The starting design is a 117-residue nanobody modelled against an HNH domain-containing protein from Faecalibaculum rodentium. Structures and binding effects alike are computed, not measured, and may be mistaken.

Target: MKYGYCFLCGKWSLLERHHIFGGAYRKKSEKYGLVVDLCGIECHREGPNAAHRNKETMDKLHQYGQKKYMCEHNANIDEFRQEFGKNYL

Starting nanobody: QVQLVESGGGLVQAGDSLRLSCAASGRTSGIFTLGWFRQAPGKERERVASIWWIGDDTDYADSVKGRFTISRDNAKRTLYLQMNTLKPEDTAVYYCAAEGLLSNYYWGQGTQVTVSS

Here is the predicted structure of the unmutated complex.
């Protein structure tokens, strides 16, 4: 756990690591740097726009993560789907 | 947080071209899209064009398709709007905007574009 600026809201706070693609893909998210640091209460777990409680926020994070992977690896949608199981775009 | 400053507005004749610039500074983490909006007197602010923060995916309002082009130069941290074949109906204050992943918006102060017949 460390202090820093929340990726989503920019507040200086105690941060929690959020793996953009979770579950079966958590290790791949870690491997490819698809992890963002969020303030734990408002943006990660409990606030009205928190990644775990707001579909729009989670959908945008998935789209952000997919585009990041595709740009960094020069990958197309089919290659992303093979690696992460789904297209979020 | 990100700060946006527009430039390049002015008075031009119908049919002319004009290029708007938007300088971005400050925090850019958590930005989802960048875009241009405009607001004519007595009308609501409307989206003109947008571009994804990562990648080059763009989208345009129907009224400007084929005439306007959004682009950016990441090294200069600058967003552009190339406006060709300008019409009097394009007269408005043009705003640079950033949309965050929390669906929040950050706005510039705006630059006036006036297109005379």
């Amino acid at each position: 756990m460390k202090y820093g600026y929340c990726f989503l809201c920019g507040k200086w706070s105690l941060l929690e690591r959020h793996h953009i693609f979770g579950g079966a893909y958590r290790k791949k998210s870690e491997k490819y740097g698809l992890v963002v640091d969020l303030c734990g209460i408002e943006c990660h777990r409990e606030g009205p726009n928190a990644a775990h409680r707001n579909k729009e926020t989670m959908d945008k994070l998935h789209q952000y993560g997919q585009k990041k992977y595709m740009c960094e690896h020069n990958a197309n949608i089919d290659e992303f789907r093979q690696e992460f199981g789904k297209n979020y775009l | 947080q990100v700060q946006l400053v527009e430039s390049g507005g002015g008075l031009v004749q119908a049919g002319d071209s004009l290029r708007l610039s938007c300088a971005a500074s400050g925090r850019t983490s958590g930005i989802f899209t960048l875009g241009w909006f405009r607001q004519a007197p007595g009308k609501e602010r409307e989206r003109v064009a947008s571009i994804w923060w990562i990648g080059d995916d763009t989208d345009y309002a129907d009224s400007v398709k084929g005439r306007f082009t959004i682009s950016r130069d990441n090294a200069k941290r600058t967003l552009y709007l190339q406006m060709n074949t300008l019409k009097p109906e394009d007269t408005a204050v043009y705003y640079c905007a950033a949309e965050g992943l929390l669906s929040n918006y950050y706005w510039g102060q705006g630059t006036q574009v006036t297109v005379s017949s």

Numbering is sequential along each chain and follows no antibody scheme. The nanobody spans a helical face of the target and a neighbouring loop. In CDR1, S29 rests on target F7, and F32 on target K60 and Q63. In CDR2, W52 lies against target Q63, K67 and L89, I54 meets target Y64, K67, K68 and C71, and D57 forms a salt bridge with target K67. In CDR3, E99 pairs with target K60, and S103 hydrogen-bonds to target E56 and K60. Between them, L101 covers target F7, L8, K60 and L61, and L102 covers target L8 and C9.

Every mutation is in the nanobody. Each variant is built from and compared with the incumbent, the best design so far.

## Variant 1: R27W, L102H

The R27W/L102H variant shows much poorer predicted binding. R27, in CDR1, only grazes target C6 and G10, whereas L102 lies against target L8 and C9. A polar histidine may suit that greasy patch badly, but the variant has no reliable pose to check. The starting design remains the incumbent.

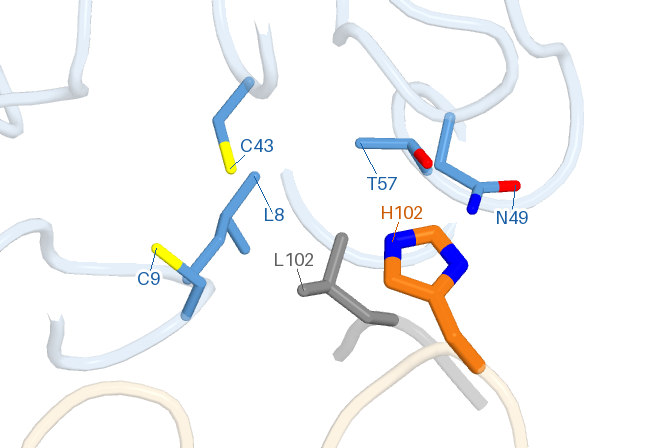
L102H beside target L8, C9 and N49, with the old side chain gray, the new one orange and target residues blue. The close-ups each come from a single predicted structure, whose polar contacts are dashed; some don't hold up in repeat predictions, and the text doesn't count them.

## Variant 2: R27P, L101K

Variant R27P/L101K behaves as a severely compromised binder in the model and is dropped. Proline constrains the CDR1 backbone at the interface edge, while lysine brings positive charge among target F7, L8 and L61, next to target K60. Burying that charge is plausibly costly, though the new contacts cannot be resolved.

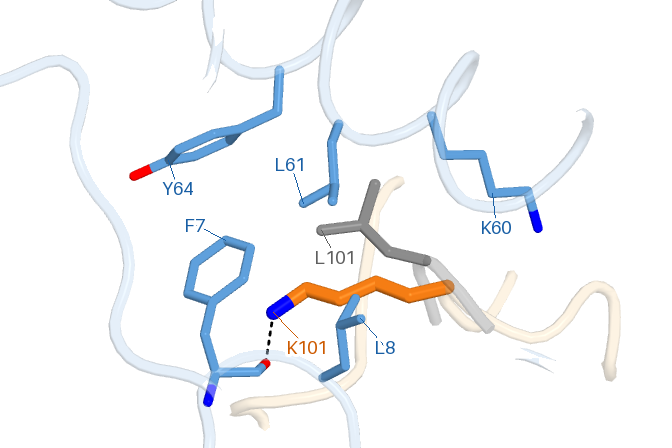
L101K with target F7, L8, K60, L61 and Y64.

## Variant 3: G30A, S103G

The G30A/S103G variant's predicted engagement with the target fades sharply, and it is set aside. In CDR1, G30 just brushes target F7, and its alanine replacement leans on target L8. Removing the S103 hydroxyl ends the hydrogen bonds to target E56 and K60, leaving only a faint touch on K60. That polar loss may outweigh the added packing.

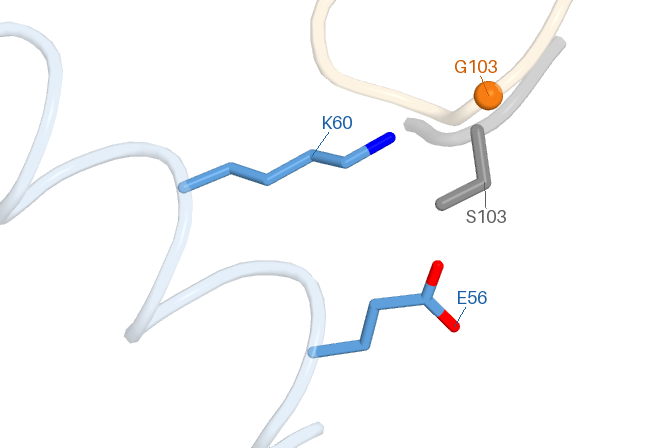
S103G with target E56 and K60.

## Variant 4: G30Y, L102E

With G30Y and L102E, predicted affinity falls far below the incumbent's. Tyrosine adds a large ring where glycine skims target F7, and glutamate puts a charge where leucine covers target L8 and C9. Crowding and the cost of shedding water are both candidate causes, but no dependable pose emerges. Neither mutation is kept.

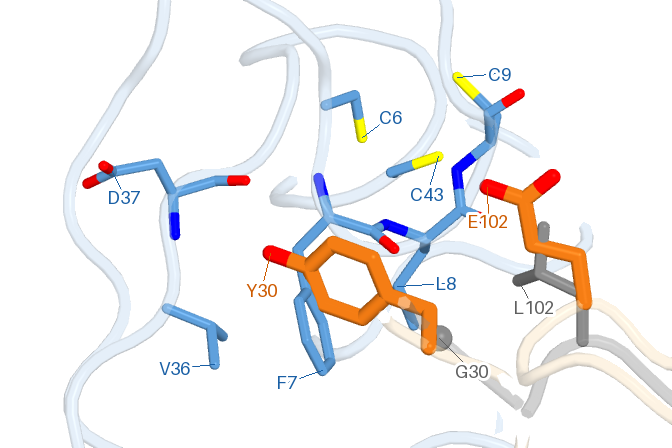
L102E and G30Y laid onto the earlier design's pose, near target F7, L8 and C9.

## Variant 5: E99S, S103T

The E99S/S103T variant shows far weaker computed binding and is discarded. Serine cannot reproduce the E99 salt bridge to target K60. Threonine keeps a hydroxyl at 103, but its methyl could disturb the approach to target E56 and K60. The model cannot place this variant with confidence, so both explanations are conjecture.

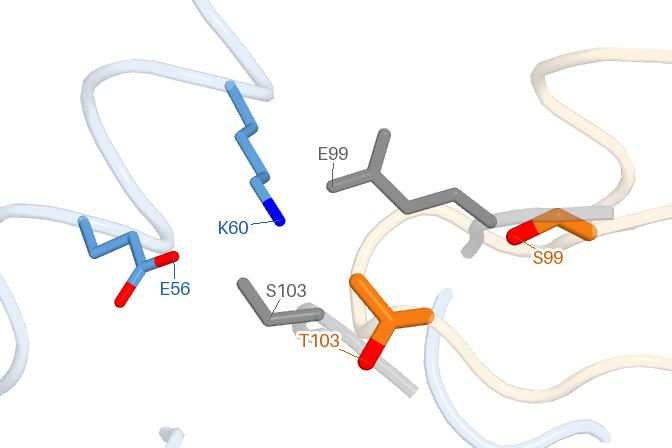
S103T and E99S with target E56 and K60.

## Variant 6: S29N, G30L

Variant S29N/G30L is predicted to be a greatly weakened binder, and the incumbent stands. Both original residues are small and sit by target F7. Enlarging them together, with loss of glycine's backbone freedom, may keep CDR1 from settling there. There is no trustworthy pose to show which mutation matters.

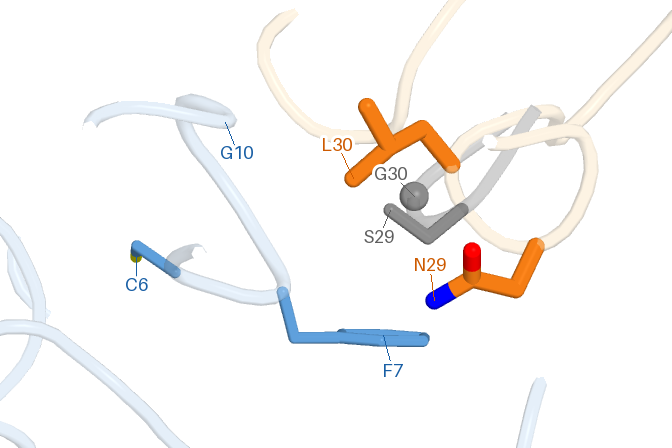
G30L and S29N with target C6, F7 and G10.

## Variant 7: D57Y, L101G

The D57Y/L101G variant's modelled engagement likely weakens a great deal, so it goes no further. Tyrosine removes the charge that pairs with target K67, and glycine removes the side chain covering target F7, L8, K60 and L61. The pose becomes uncertain, perhaps because two separate anchors go at once.

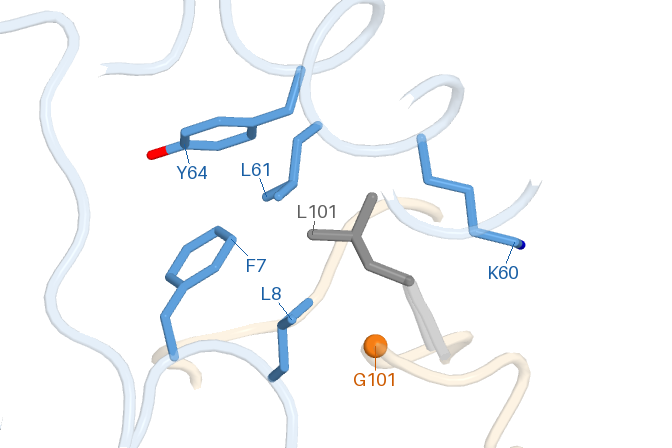
L101G with target F7, L8, K60, L61 and Y64.

## Variant 8: D57F, L101Y

With D57F and L101Y, predicted affinity decreases, and neither is retained. F57 lies against target K67 but cannot form a salt bridge. Y101 keeps target L8 and K60 while losing F7 and L61. Elsewhere, S29 parts from target F7, F32 from target Q63 and I54 from target C71, suggesting that the rings shift the whole fit.

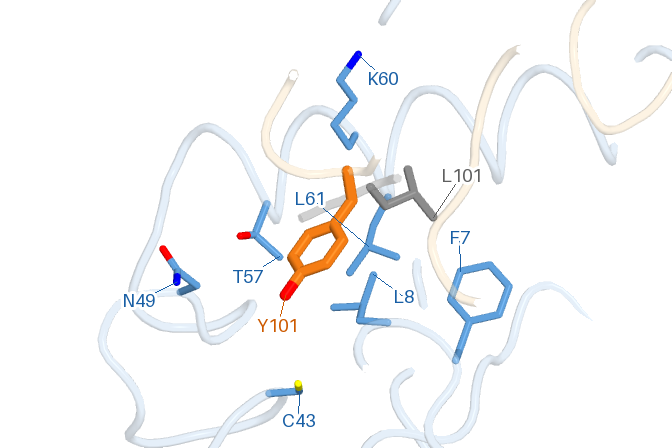
L101Y among target F7, L8, K60 and L61.

## Variant 9: I54V, L102I

The I54V/L102I variant shows better predicted binding and becomes the incumbent. The shorter V54 holds on to target Y64, K67 and K68 and gives up C71. I102 preserves contact with target L8 and C9 and also reaches N49. Both mutations adjust shape while staying hydrophobic, which may refine the fit, though their contributions cannot be separated.

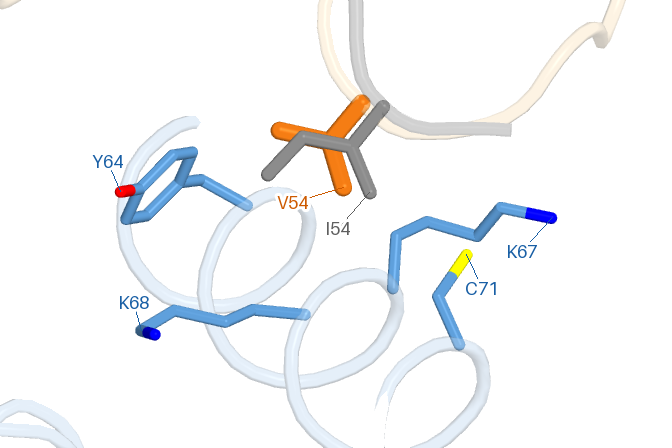
I54V with target Y64, K67, K68 and C71.

## Variant 10: V54I, S103G

Variant V54I/S103G behaves as a poorer binder in the model, so V54 and S103 stay. Isoleucine regains target C71, but G103 again forfeits the hydrogen bonds to target E56 and K60. A hydrogen bond that the incumbent's S29 makes to the backbone of target F7 also disappears. Both S103G variants fare badly, which points to the hydroxyl without isolating it.

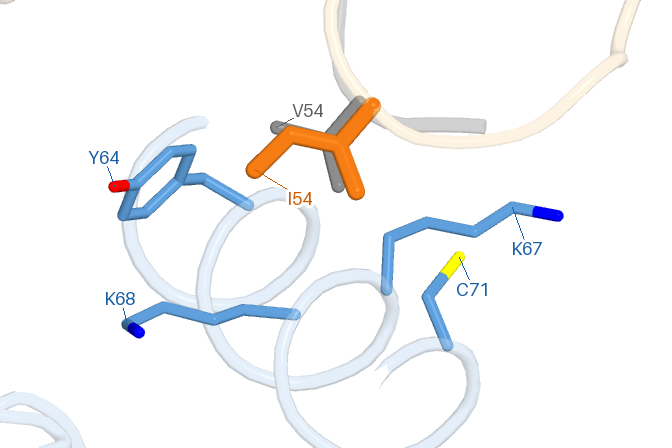
V54I with target Y64, K67, K68 and C71.

## Variant 11: S29F, L101I

The S29F/L101I variant's predicted engagement intensifies, and both mutations carry forward in a new incumbent. F29 trades serine's packing and hydrogen bond with target F7 for contact with target Y5, C9 and G10. I101 keeps target F7, L8, K60 and L61 and adds Y64. Broader nonpolar coverage, at either site or both, may more than repay the lost bond.

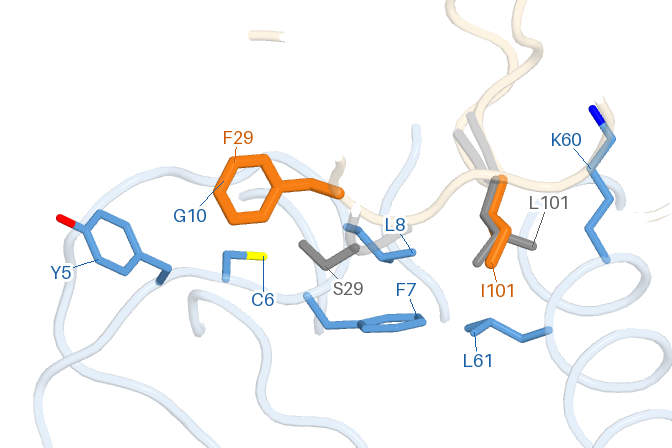
L101I and S29F with target Y5, F7, L8, G10, K60 and L61.

## Variant 12: G55T, E99F

With G55T and E99F, computed affinity drops steeply, and the pair is rejected. G55, in CDR2, lightly touches target K67 and C71, where threonine may be cramped. Phenylalanine removes the like-charge proximity of E99 to target E56, but also its salt bridge to target K60. No credible pose results, and any relief of repulsion appears insufficient.

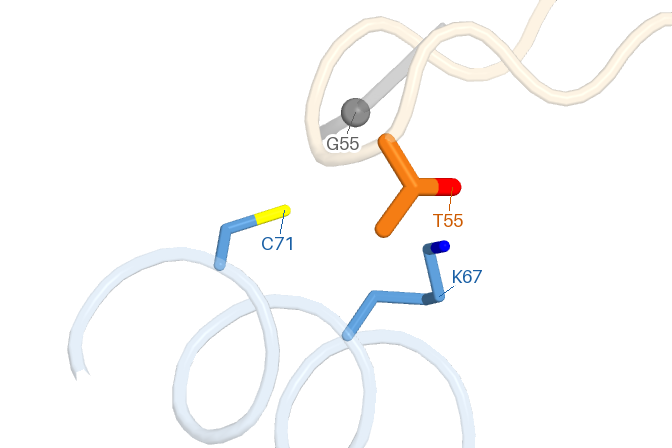
G55T laid onto the earlier design's pose, near target K67 and C71.

## Variant 13: F32D, W52D

The F32D/W52D variant shows much worse predicted binding and is not kept. Aromatic contacts with target K60, Q63, K67 and L89 give way to a D52 salt bridge with K67, while D32 scarcely reaches K60 and K67. F29 gains target F7, but D57 loses its bridge to target K67, I101 loses target L61, and S103 loses its bond to target E56. Nearby lysines apparently do not make acids good substitutes for these rings.

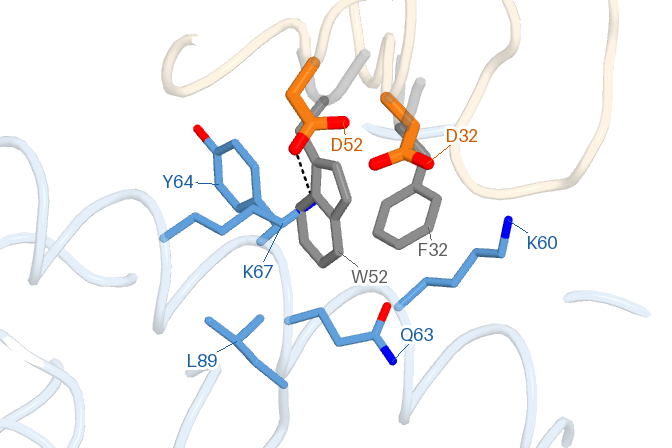
W52D and F32D with target K60, Q63, K67 and L89.

## Variant 14: D57T, E99D

Variant D57T/E99D is modelled as a heavily compromised binder and is dropped. Threonine lacks the charge to pair with target K67. Aspartate keeps the charge at 99 but may be too short to reach target K60. Both salt bridges are therefore at risk, although the pose is too uncertain to confirm their loss.

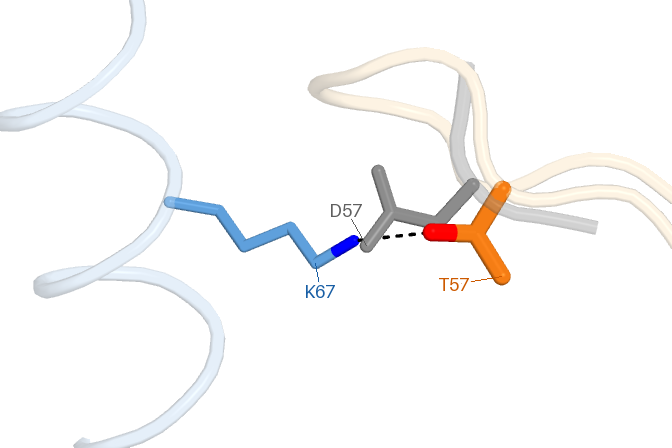
D57T with target K67.

## Variant 15: R27Y, G100P

The R27Y/G100P variant's predicted engagement falls away markedly, leaving the incumbent in place. R27 now rests on target Y5, whereas Y27 finds no lasting contact. P100, like glycine, only skims target K60. F29 moves from target Y5 to F7 and D57 gains packing against target K67, but S103 loses its bonds to target E56 and K60. Proline may be reshaping CDR3.

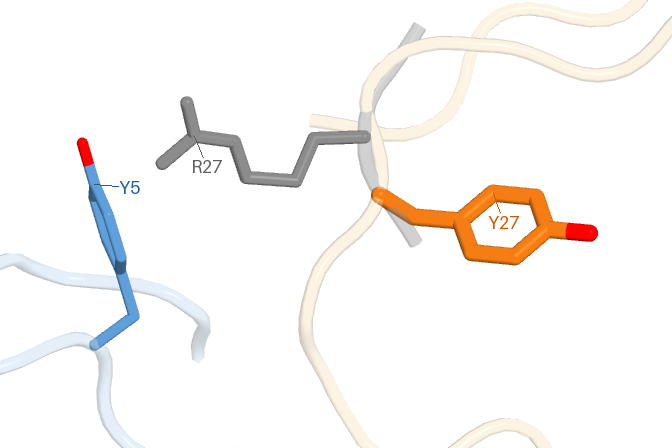
R27Y with target Y5.

## Variant 16: F32V, E99D

With F32V and E99D, expected affinity is far lower, and neither mutation survives. Valine offers less surface than the ring lying on target K60 and Q63, and aspartate shortens the acid paired with K60. Both could loosen the hold on the same lysine, but the model finds no convincing arrangement.

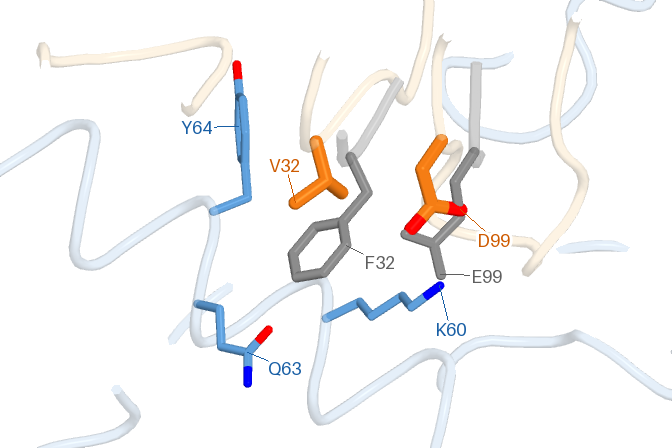
F32V and E99D with target K60, Q63 and Y64.

## Variant 17: G30D, I101V

The G30D/I101V variant shows greatly reduced predicted binding and is set aside. In the incumbent, G30 makes a backbone-to-backbone hydrogen bond with target F7, a close approach that aspartate could obstruct. Valine may underfill the space I101 occupies among target F7, L8, K60, L61 and Y64. The new contacts are undetermined.

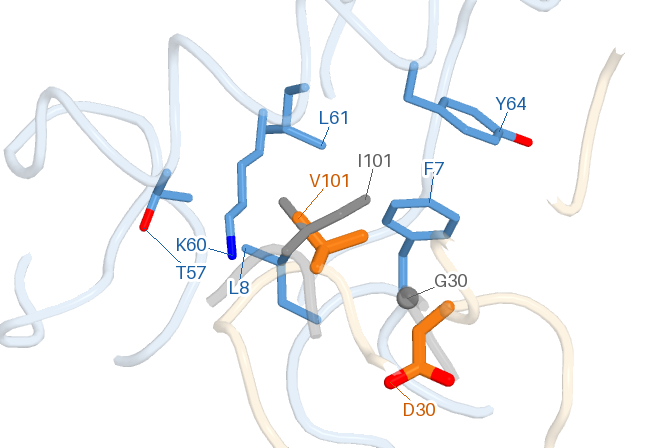
I101V and G30D with target F7, L8, K60, L61 and Y64.

## Variant 18: R27Y, I102Y

Variant R27Y/I102Y behaves as a much weaker binder in the prediction and is discarded. It replaces the arginine lying on target Y5 and puts a bulky ring where I102 meets target L8, C9 and N49. The ring may not fit, but no firm pose is available, and R27Y also appears in another unfavorable variant.

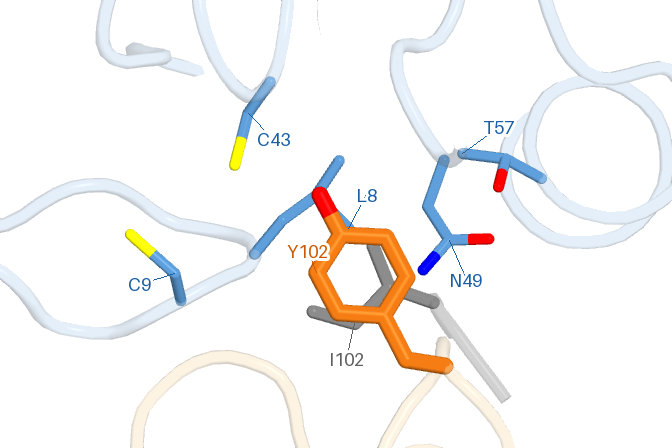
I102Y with target L8, C9 and N49.

## Variant 19: F29L, D56G

With F29L and D56G, predicted affinity increases, and this variant takes over as incumbent. L29 keeps target Y5, releases C9 and G10, and picks up F7, so it rests against two aromatic residues. Nanobody position 56, in CDR2, has no persistent target contact as either aspartate or glycine, so contacts do not explain any part it plays.

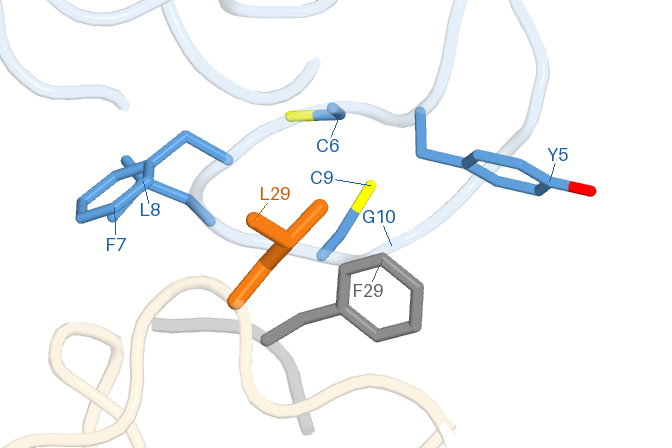
F29L with target Y5, F7, C9 and G10.

## The resulting design

Variant 19 is the best overall. It differs from the start by S29L, I54V, D56G, L101I and L102I, has a confidently modelled interface, and is predicted to bind far better.

Final nanobody: QVQLVESGGGLVQAGDSLRLSCAASGRTLGIFTLGWFRQAPGKERERVASIWWVGGDTDYADSVKGRFTISRDNAKRTLYLQMNTLKPEDTAVYYCAAEGIISNYYWGQGTQVTVSS

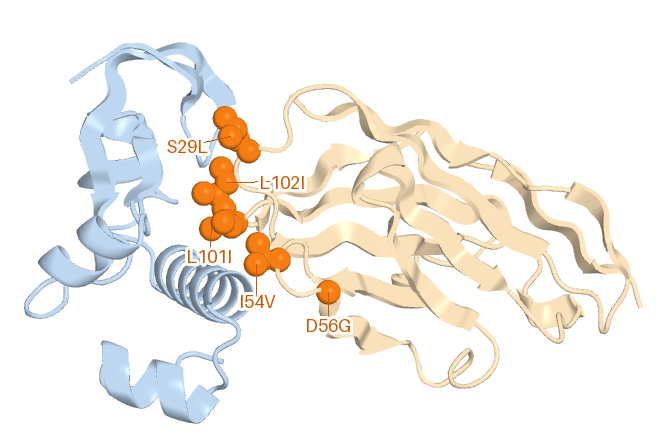
The whole final complex, with the target pale blue, the nanobody pale orange and side chains that differ from the start as orange spheres.

## What this target wants

All mutations come in pairs, so preferences at single positions are inferences. Around target F7 and L8, the predictions favor medium-sized aliphatic side chains. Nanobody I101 spans that loop and the helix at target K60, L61 and Y64, while I102 covers target L8, C9 and N49. In CDR1, L29 lies on target Y5 and F7, R27 on target Y5, and G30 allows a close backbone hydrogen bond to target F7.

Along the helix, the predictions favor both packing and specific polar partners. Aromatic F32 and W52 cover target K60, Q63, K67 and nearby L89, and the compact V54 meets target Y64, K67 and K68. Acidic D57 and E99 pair with target K67 and K60 respectively, and the small hydroxyl side chain of S103 bonds to target E56 and K60.

On the nanobody, the predictions argue against charged or aromatic residues at 101 and 102, shrinking 101, adding a side chain at 30, and replacing the rings at 32 and 52 with acids. They also disfavor removing either salt bridge, shortening E99 or losing the S103 hydroxyl. The favored designs keep this polar framework intact and adjust the hydrophobic shapes around it.